User: The target is HPr, a phosphocarrier protein of bacterial sugar uptake, and the binder is a 91-residue helical minibinder.
Target sequence: MLQHETTIVNKLGLHARASAKLTQLAGNYQAEIWMSRNGRRINAKSIMGVMMLAAGIGSTVLIETEGADEKEAMDALLKLIADKFGEGQ
Starting binder: SRAMRKAGGEQFLRLRKDLRGMPPKERQKYLKITERYAKKYAKLGRKKYARLNEMMHMMTKANLKVVDSDDPEAVKRAFDKYWRDVLKKFQ

Backbone model:
Amino acid sequence: MLQHETTIVNKLGLHARASAKLTQLAGNYQAEIWMSRNGRRINAKSIMGVMMLAAGIGSTVLIETEGADEKEAMDALLKLIADKFGEGQ
Amino acid sequence: SRAMRKAGGEQFLRLRKDLRGMPPKERQKYLKITERYAKKYAKLGRKKYARLNEMMHMMTKANLKVVDSDDPEAVKRAFDKYWRDVLKKFQ
């Protein structure tokens, strides 16, 4: 299992479009993937789950990955978040 | 439960705000994505994920019926129907 804290850096945070992009990416991996914020832990393979984090810009989230491709999953998710979900802002 | 209904209402309104900020073609694409994910997890036998994504699909469909409405009561009725449909399907 890998664990990594990261910060949401896109202006709109984990809104509907960003949450769908995250879930689509998470769904490409065999690993189990969880995200946590403020004591709430959700499954990253659920769009509703990811939106329930309500993580705005500047929010810290914990990502956990566990499985055969857990490293590839973590690296991809961190890159997507750092790239602001492709939103330019 | 009452707590789940309250959380569902907050999510419904949050999704509404996001959908209103989308062009109509993007709204329809989002609706199809939610359906695709529910079907994907049902095919894989992942019942929990399938249910969660089906609920998201149902919420999106209900939201779109009132996305352009300025009537708060119409929005409330759409959420109420969505919530009843969820309880009926997943009881």
What is the site like?

Reply: It is largely helical, with the target's nonpolar Ala16, Ala20, Ile47, Met48 and Met52 alongside charged Arg17, Glu32 and Lys45. Every structure here, and every gain, loss or tie in binding, is computed rather than measured. Each variant is made from and compared with the reference, the best design so far.

User: Does the D18E variant lose affinity for the target?

Reply: Yes, it is predicted to. Asp18, in binder helix 1, rests against the target's His15 and Ala16 and hydrogen-bonds to the Ala16 backbone. Glutamate keeps the charge but may be too long for that bond, although the variant cannot be placed reliably.

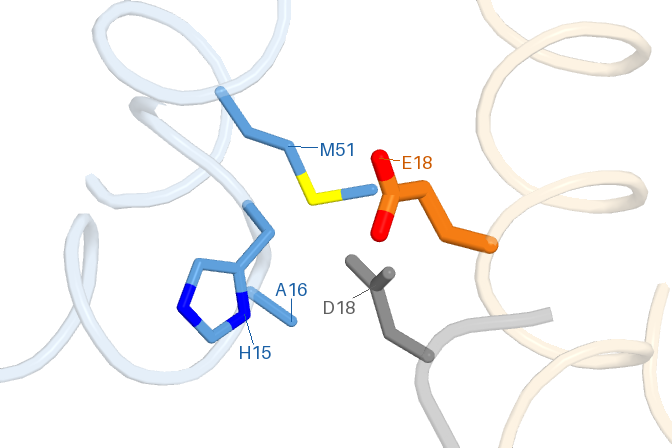
D18E is shown with the old side chain gray, the new one orange, and target His15, Ala16 and Met51 blue. Each close-up shows one of several predicted models, with close polar atoms joined by dashes; the text goes by what most predictions agree on, which may be fewer bonds.

User: Is the R14T variant going to bind the target worse?

Reply: Yes, worse, by prediction. Arg14, also in binder helix 1, only grazes the target's Met51 and Ala54, and the variant's pose is uncertain. Such light contact does little to explain the loss.

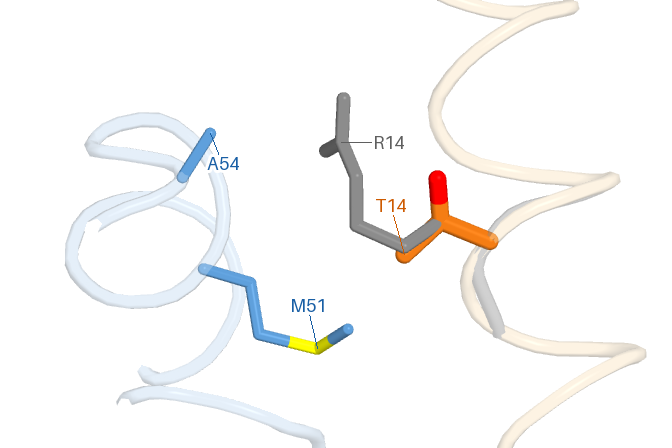
R14T is overlaid on the reference pose beside target Met51 and Ala54.

User: Might the Y82R variant be expected to bind more poorly?

Reply: Yes, poorer binding is expected. Tyr82, in binder helix 4, just brushes the target's Met48, and arginine yields no dependable pose. The ring may support the binder's own fold, but the contacts leave the cause open.

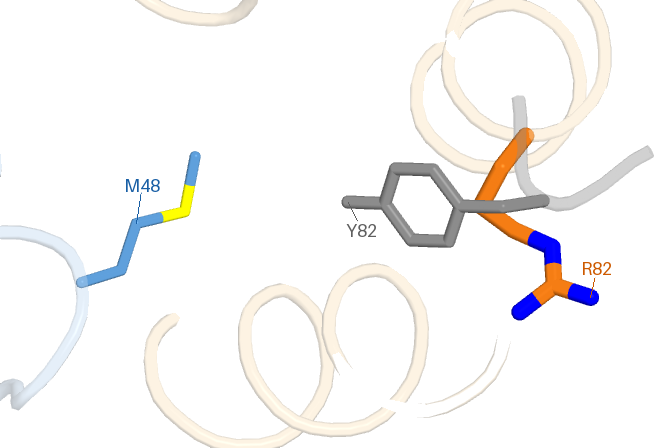
Y82R appears with target Met48.

User: Does Y30M favour or disfavour binding?

Reply: It disfavours binding in the predictions. Tyr30, in binder helix 2, lies over the target's Ala16 and Ala20. Small alanines leave room for a broad ring, which flexible methionine may replace poorly, though the variant's placement is unresolved.

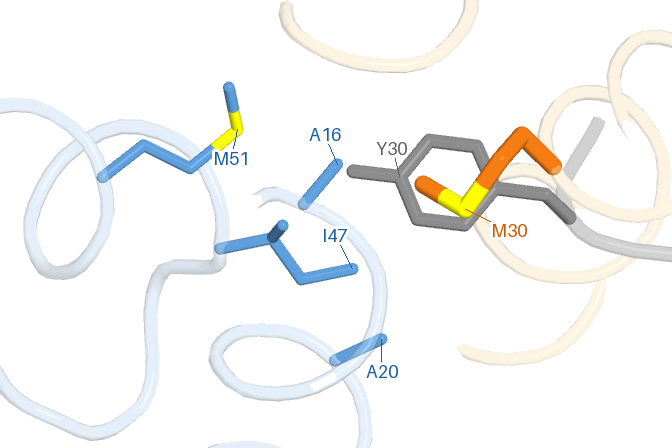
Y30M is drawn with target Ala16, Ala20, Ile47 and Met51.

User: What's Y37N likely to do to binding?

Reply: Likely nothing, as computed. Tyr37, in binder helix 2, leans on the target's Thr23 and Gln24 and hydrogen-bonds to the Gln24 backbone. Asparagine's contacts cannot be assigned with confidence, but the tie suggests the ring adds little overall.

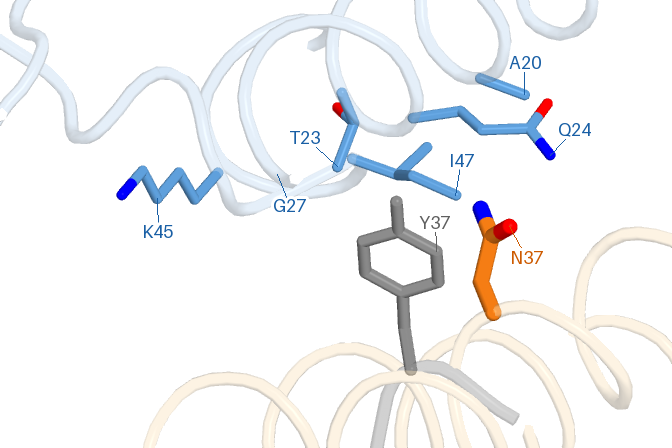
Y37N is shown among target Ala20, Thr23, Gln24, Gly27, Lys45 and Ile47.

User: How does the Y37K variant stack up against the reference?

Reply: Roughly level in predicted binding, with no clear pose. Long, charged lysine is quite unlike asparagine, so this tie too suggests that tyrosine's contacts with the target's Thr23 and Gln24 are dispensable.

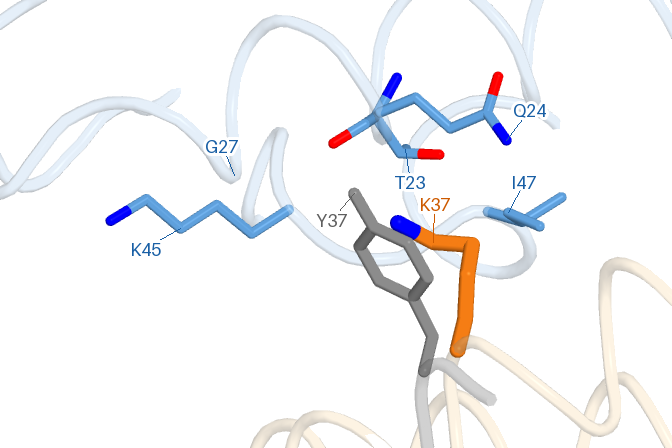
Y37K appears with target Thr23, Gln24, Gly27, Lys45 and Ile47.

User: Does the K40I variant lose affinity?

Reply: Yes, computed affinity is lost. Lys40, in binder helix 2, donates a hydrogen bond to the backbone of the target's Gly27. The variant's geometry is uncertain, but isoleucine's side chain has no donor, which plausibly explains the drop.

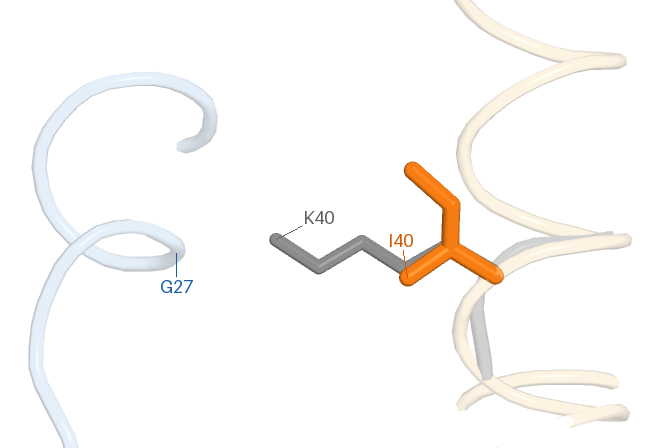
K40I is overlaid on the reference pose beside target Gly27.

User: Is the M55S variant going to bind worse?

Reply: Yes, it is modelled as worse. Met55, in binder helix 3, nestles against the target's Met48. No trustworthy pose emerges with serine, which is probably too short and polar to cover that greasy side chain.

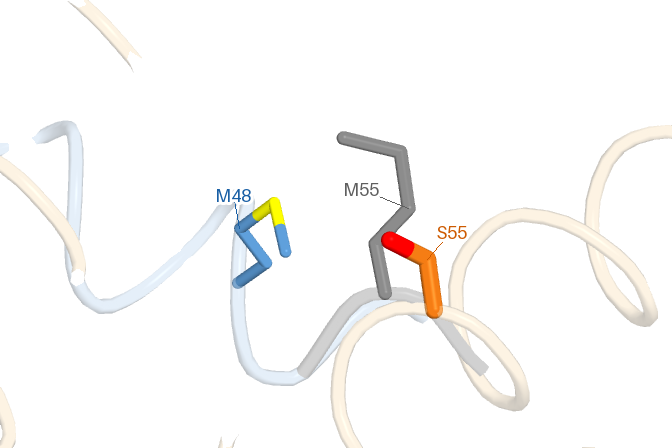
M55S is drawn with target Met48.

User: Might the N53H variant bind more poorly?

Reply: Yes, that is the expectation. Asn53, in binder helix 3, hydrogen-bonds to the target backbone at Lys45 and Ile47. A compact amide can donate and accept at once, and bulkier histidine may miss that spacing, though where it would sit is unclear.

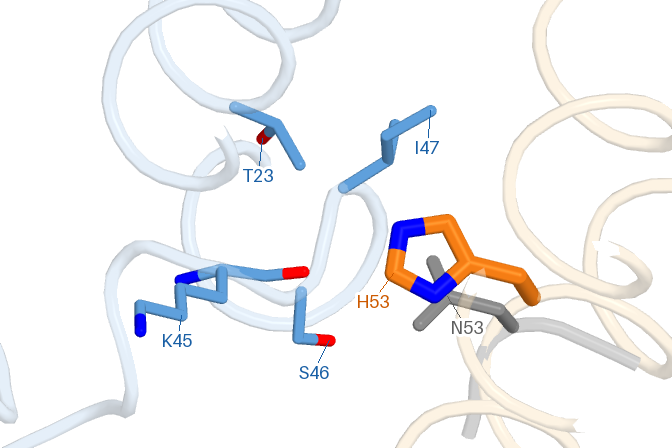
N53H is shown with target Thr23, Lys45, Ser46 and Ile47.

User: Comment on whether Y30V favours or disfavours binding.

Reply: It is predicted to disfavour binding, so the starting design remains the reference. Valine, like methionine, gives no reliable pose. Both results suggest that the target's Ala16 and Ala20 are better covered by tyrosine's flat ring.

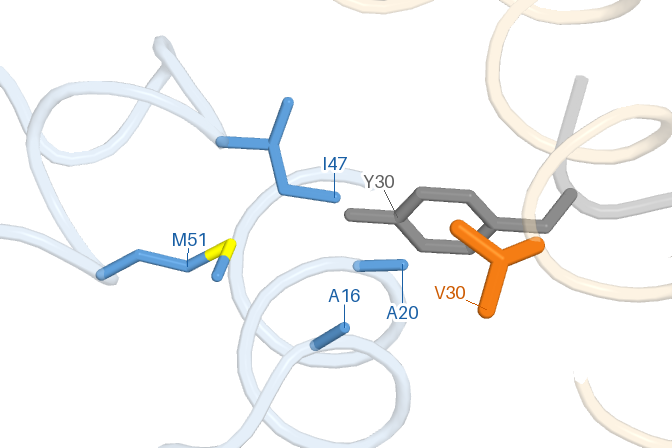
Y30V appears with target Ala16, Ala20, Ile47 and Met51.

User: What's Y49L likely to do to binding?

Reply: The predictions say enhance it greatly, and this variant becomes the reference. Tyr49, in binder helix 3, hydrogen-bonds to the target's Glu32 and Asn43 and presses against Asn43 and Lys45. Leucine gives up those bonds, keeps the packing and also meets target Ser46. Elsewhere, binder Tyr30 gains a hydrogen bond to the target's Ala16 backbone, as does binder Arg36 to target Gln24. The smaller side chain may let the whole binder seat better.

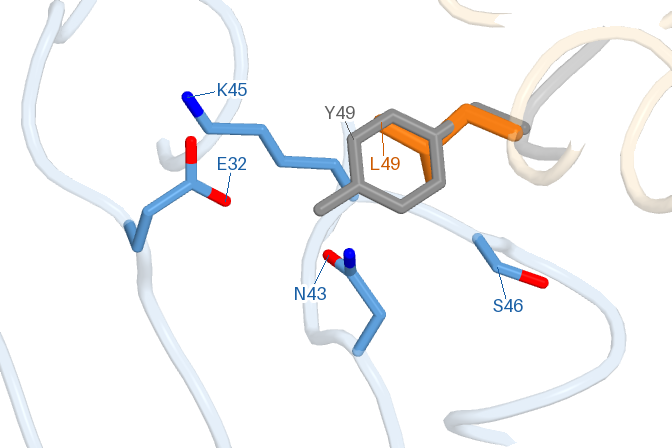
Y49L is drawn with target Glu32, Asn43, Lys45 and Ser46.

User: How does the L52E variant stack up against that reference?

Reply: Roughly level, as modelled, so Leu52 stays. This helix 3 residue touches the target's Ser46, and glutamate keeps the contact while adding a hydrogen bond. However, binder Tyr30 loses its bond to target Ala16, and binder Tyr37 and Met59 lose their packing against target Thr23 and Met48, respectively. Gain and losses may cancel.

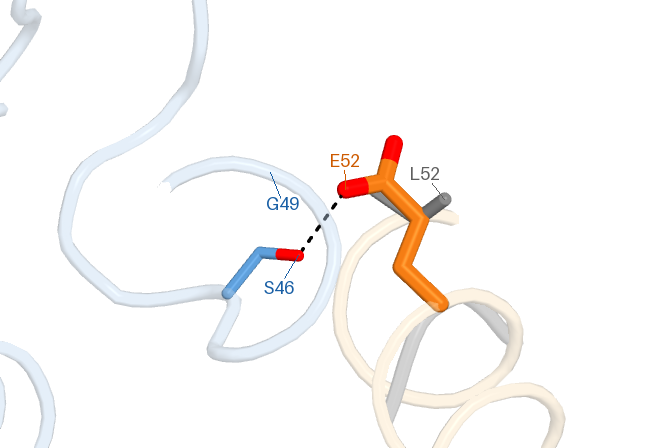
L52E is shown with target Ser46 and Gly49.

User: Does the R36A variant lose affinity?

Reply: No, predicted affinity is preserved, and the reference is unchanged. Arg36, in binder helix 2, hydrogen-bonds to the target's Gln24, whereas alanine makes no lasting contact. Binder Leu49 also slips off target Ser46. Neither interaction seems to matter much.

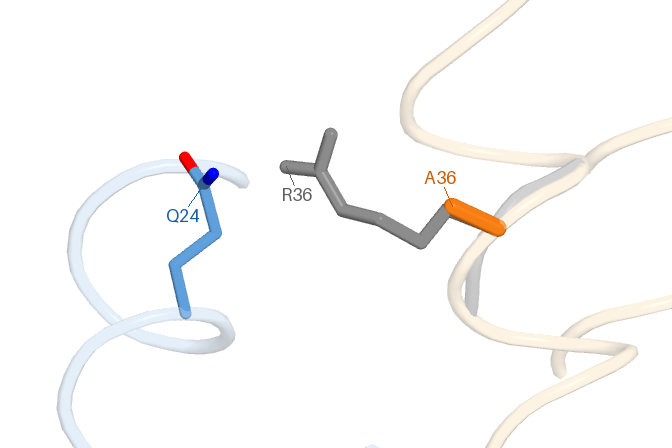
R36A appears with target Gln24.

User: Is the Y37L variant going to bind worse?

Reply: No, it is expected to bind better, and Y37L joins Y49L in the reference. Tyrosine's contacts with the target's Thr23 and Gln24 give way to leucine packing against target Ile47. That nonpolar pairing may supply what asparagine and lysine do not, although those variants lack Y49L. The gain comes despite binder Leu15, Arg36 and Leu49 losing their respective interactions with target Met51, Gln24 and Ser46.

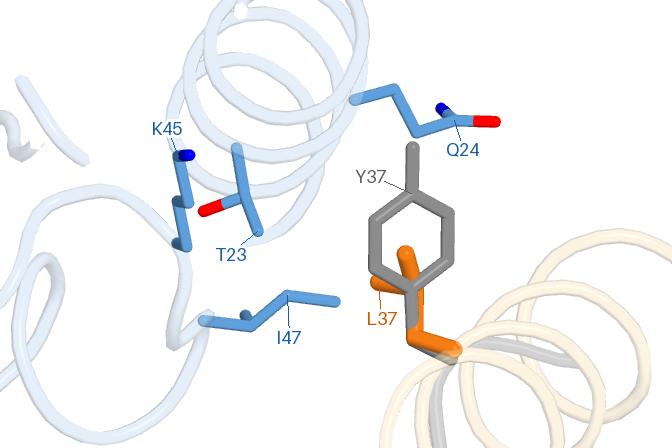
Y37L is drawn with target Thr23, Gln24, Lys45 and Ile47.

User: Might the M56L variant be expected to bind more poorly?

Reply: Yes, far poorer binding is expected. Met56, in binder helix 3, sits against the target's Ile47 and Met48, and so does leucine. Yet binder Tyr30 and Asn53 lose their hydrogen bonds to the target backbone at Ala16 and Lys45, while binder Met22 and Leu49 pick up packing against target Arg17 and Ser46. Branched leucine may shift the binder where flexible methionine adapts to the surface.

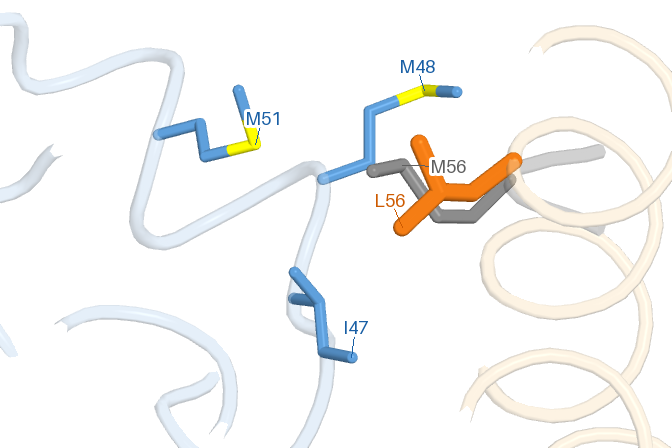
M56L is shown with target Ile47, Met48 and Met51.

User: Does Y41D favour or disfavour binding?

Reply: It strongly disfavours predicted binding. Tyr41, in binder helix 2, lies along the target's Lys45, while aspartate finds no stable partner on the target. Binder Arg46 loses its salt bridge to target Glu32, and binder Tyr30 its bond to target Ala16. Binder Gln11 moves from target Met52 to Met48, and binder Leu37 and Leu49 gain contact with target Thr23 and Ser46. A ring along lysine's carbon chain apparently steadies the interface in a way that a short side chain of opposite charge cannot.

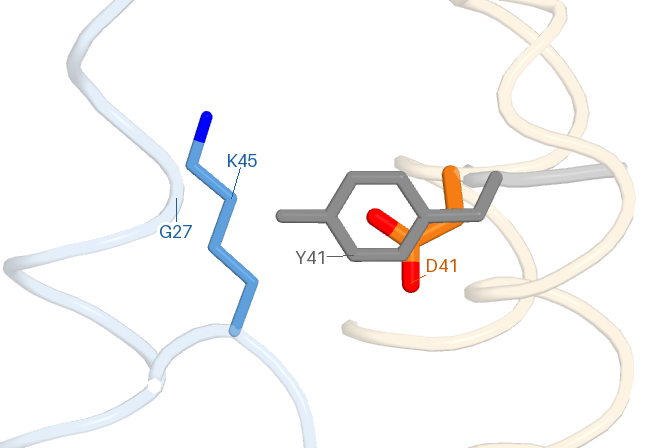
Y41D appears with target Gly27 and Lys45.

User: Which design ranks highest overall?

Reply: The one carrying Y49L and Y37L, which is predicted to bind far better than the start and has a confidently modelled interface.
Its sequence: SRAMRKAGGEQFLRLRKDLRGMPPKERQKYLKITERLAKKYAKLGRKKLARLNEMMHMMTKANLKVVDSDDPEAVKRAFDKYWRDVLKKFQ

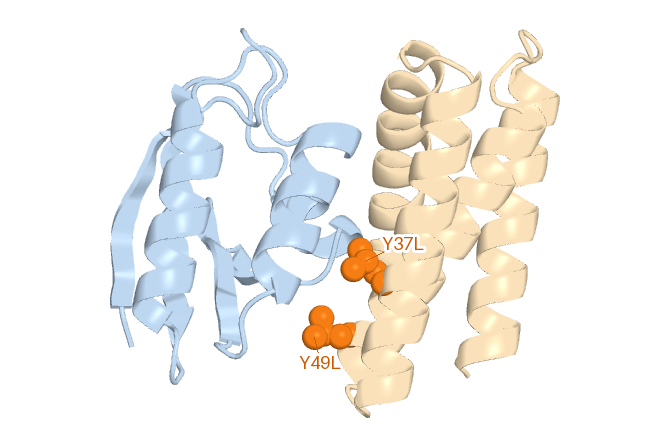
The whole complex shows the target pale blue and the binder pale orange, with the Y37L and Y49L side chains as orange spheres.

User: What does this target want from a binder?

Reply: The predictions favour well-fitted nonpolar side chains combined with hydrogen bonds to the target's backbone. They prefer leucine at binder position 49, against target Asn43 and Lys45, and at 37, against target Ile47. Methionine suits positions 55 and 56, which together cover target Ile47 and Met48. Tyrosine suits position 30, over target Ala16 and Ala20, and 41, along target Lys45.

They also favour keeping binder Asp18, Lys40 and Asn53, which bond to the target backbone at Ala16, Gly27 and Lys45, along with binder Arg14 and Tyr82, for less clear reasons. Binder Glu26 and Arg46 form salt bridges with target Arg17 and Glu32, though no variant isolates their worth. Binder positions 36 and 52 look more tolerant.

The substitutions to avoid strip the rings from binder positions 30 and 41, put a small polar residue at 55, or disturb the side chains that bond to the target's backbone. Even conservative ones such as D18E and M56L lower predicted affinity, so length and branching appear to matter alongside charge and polarity.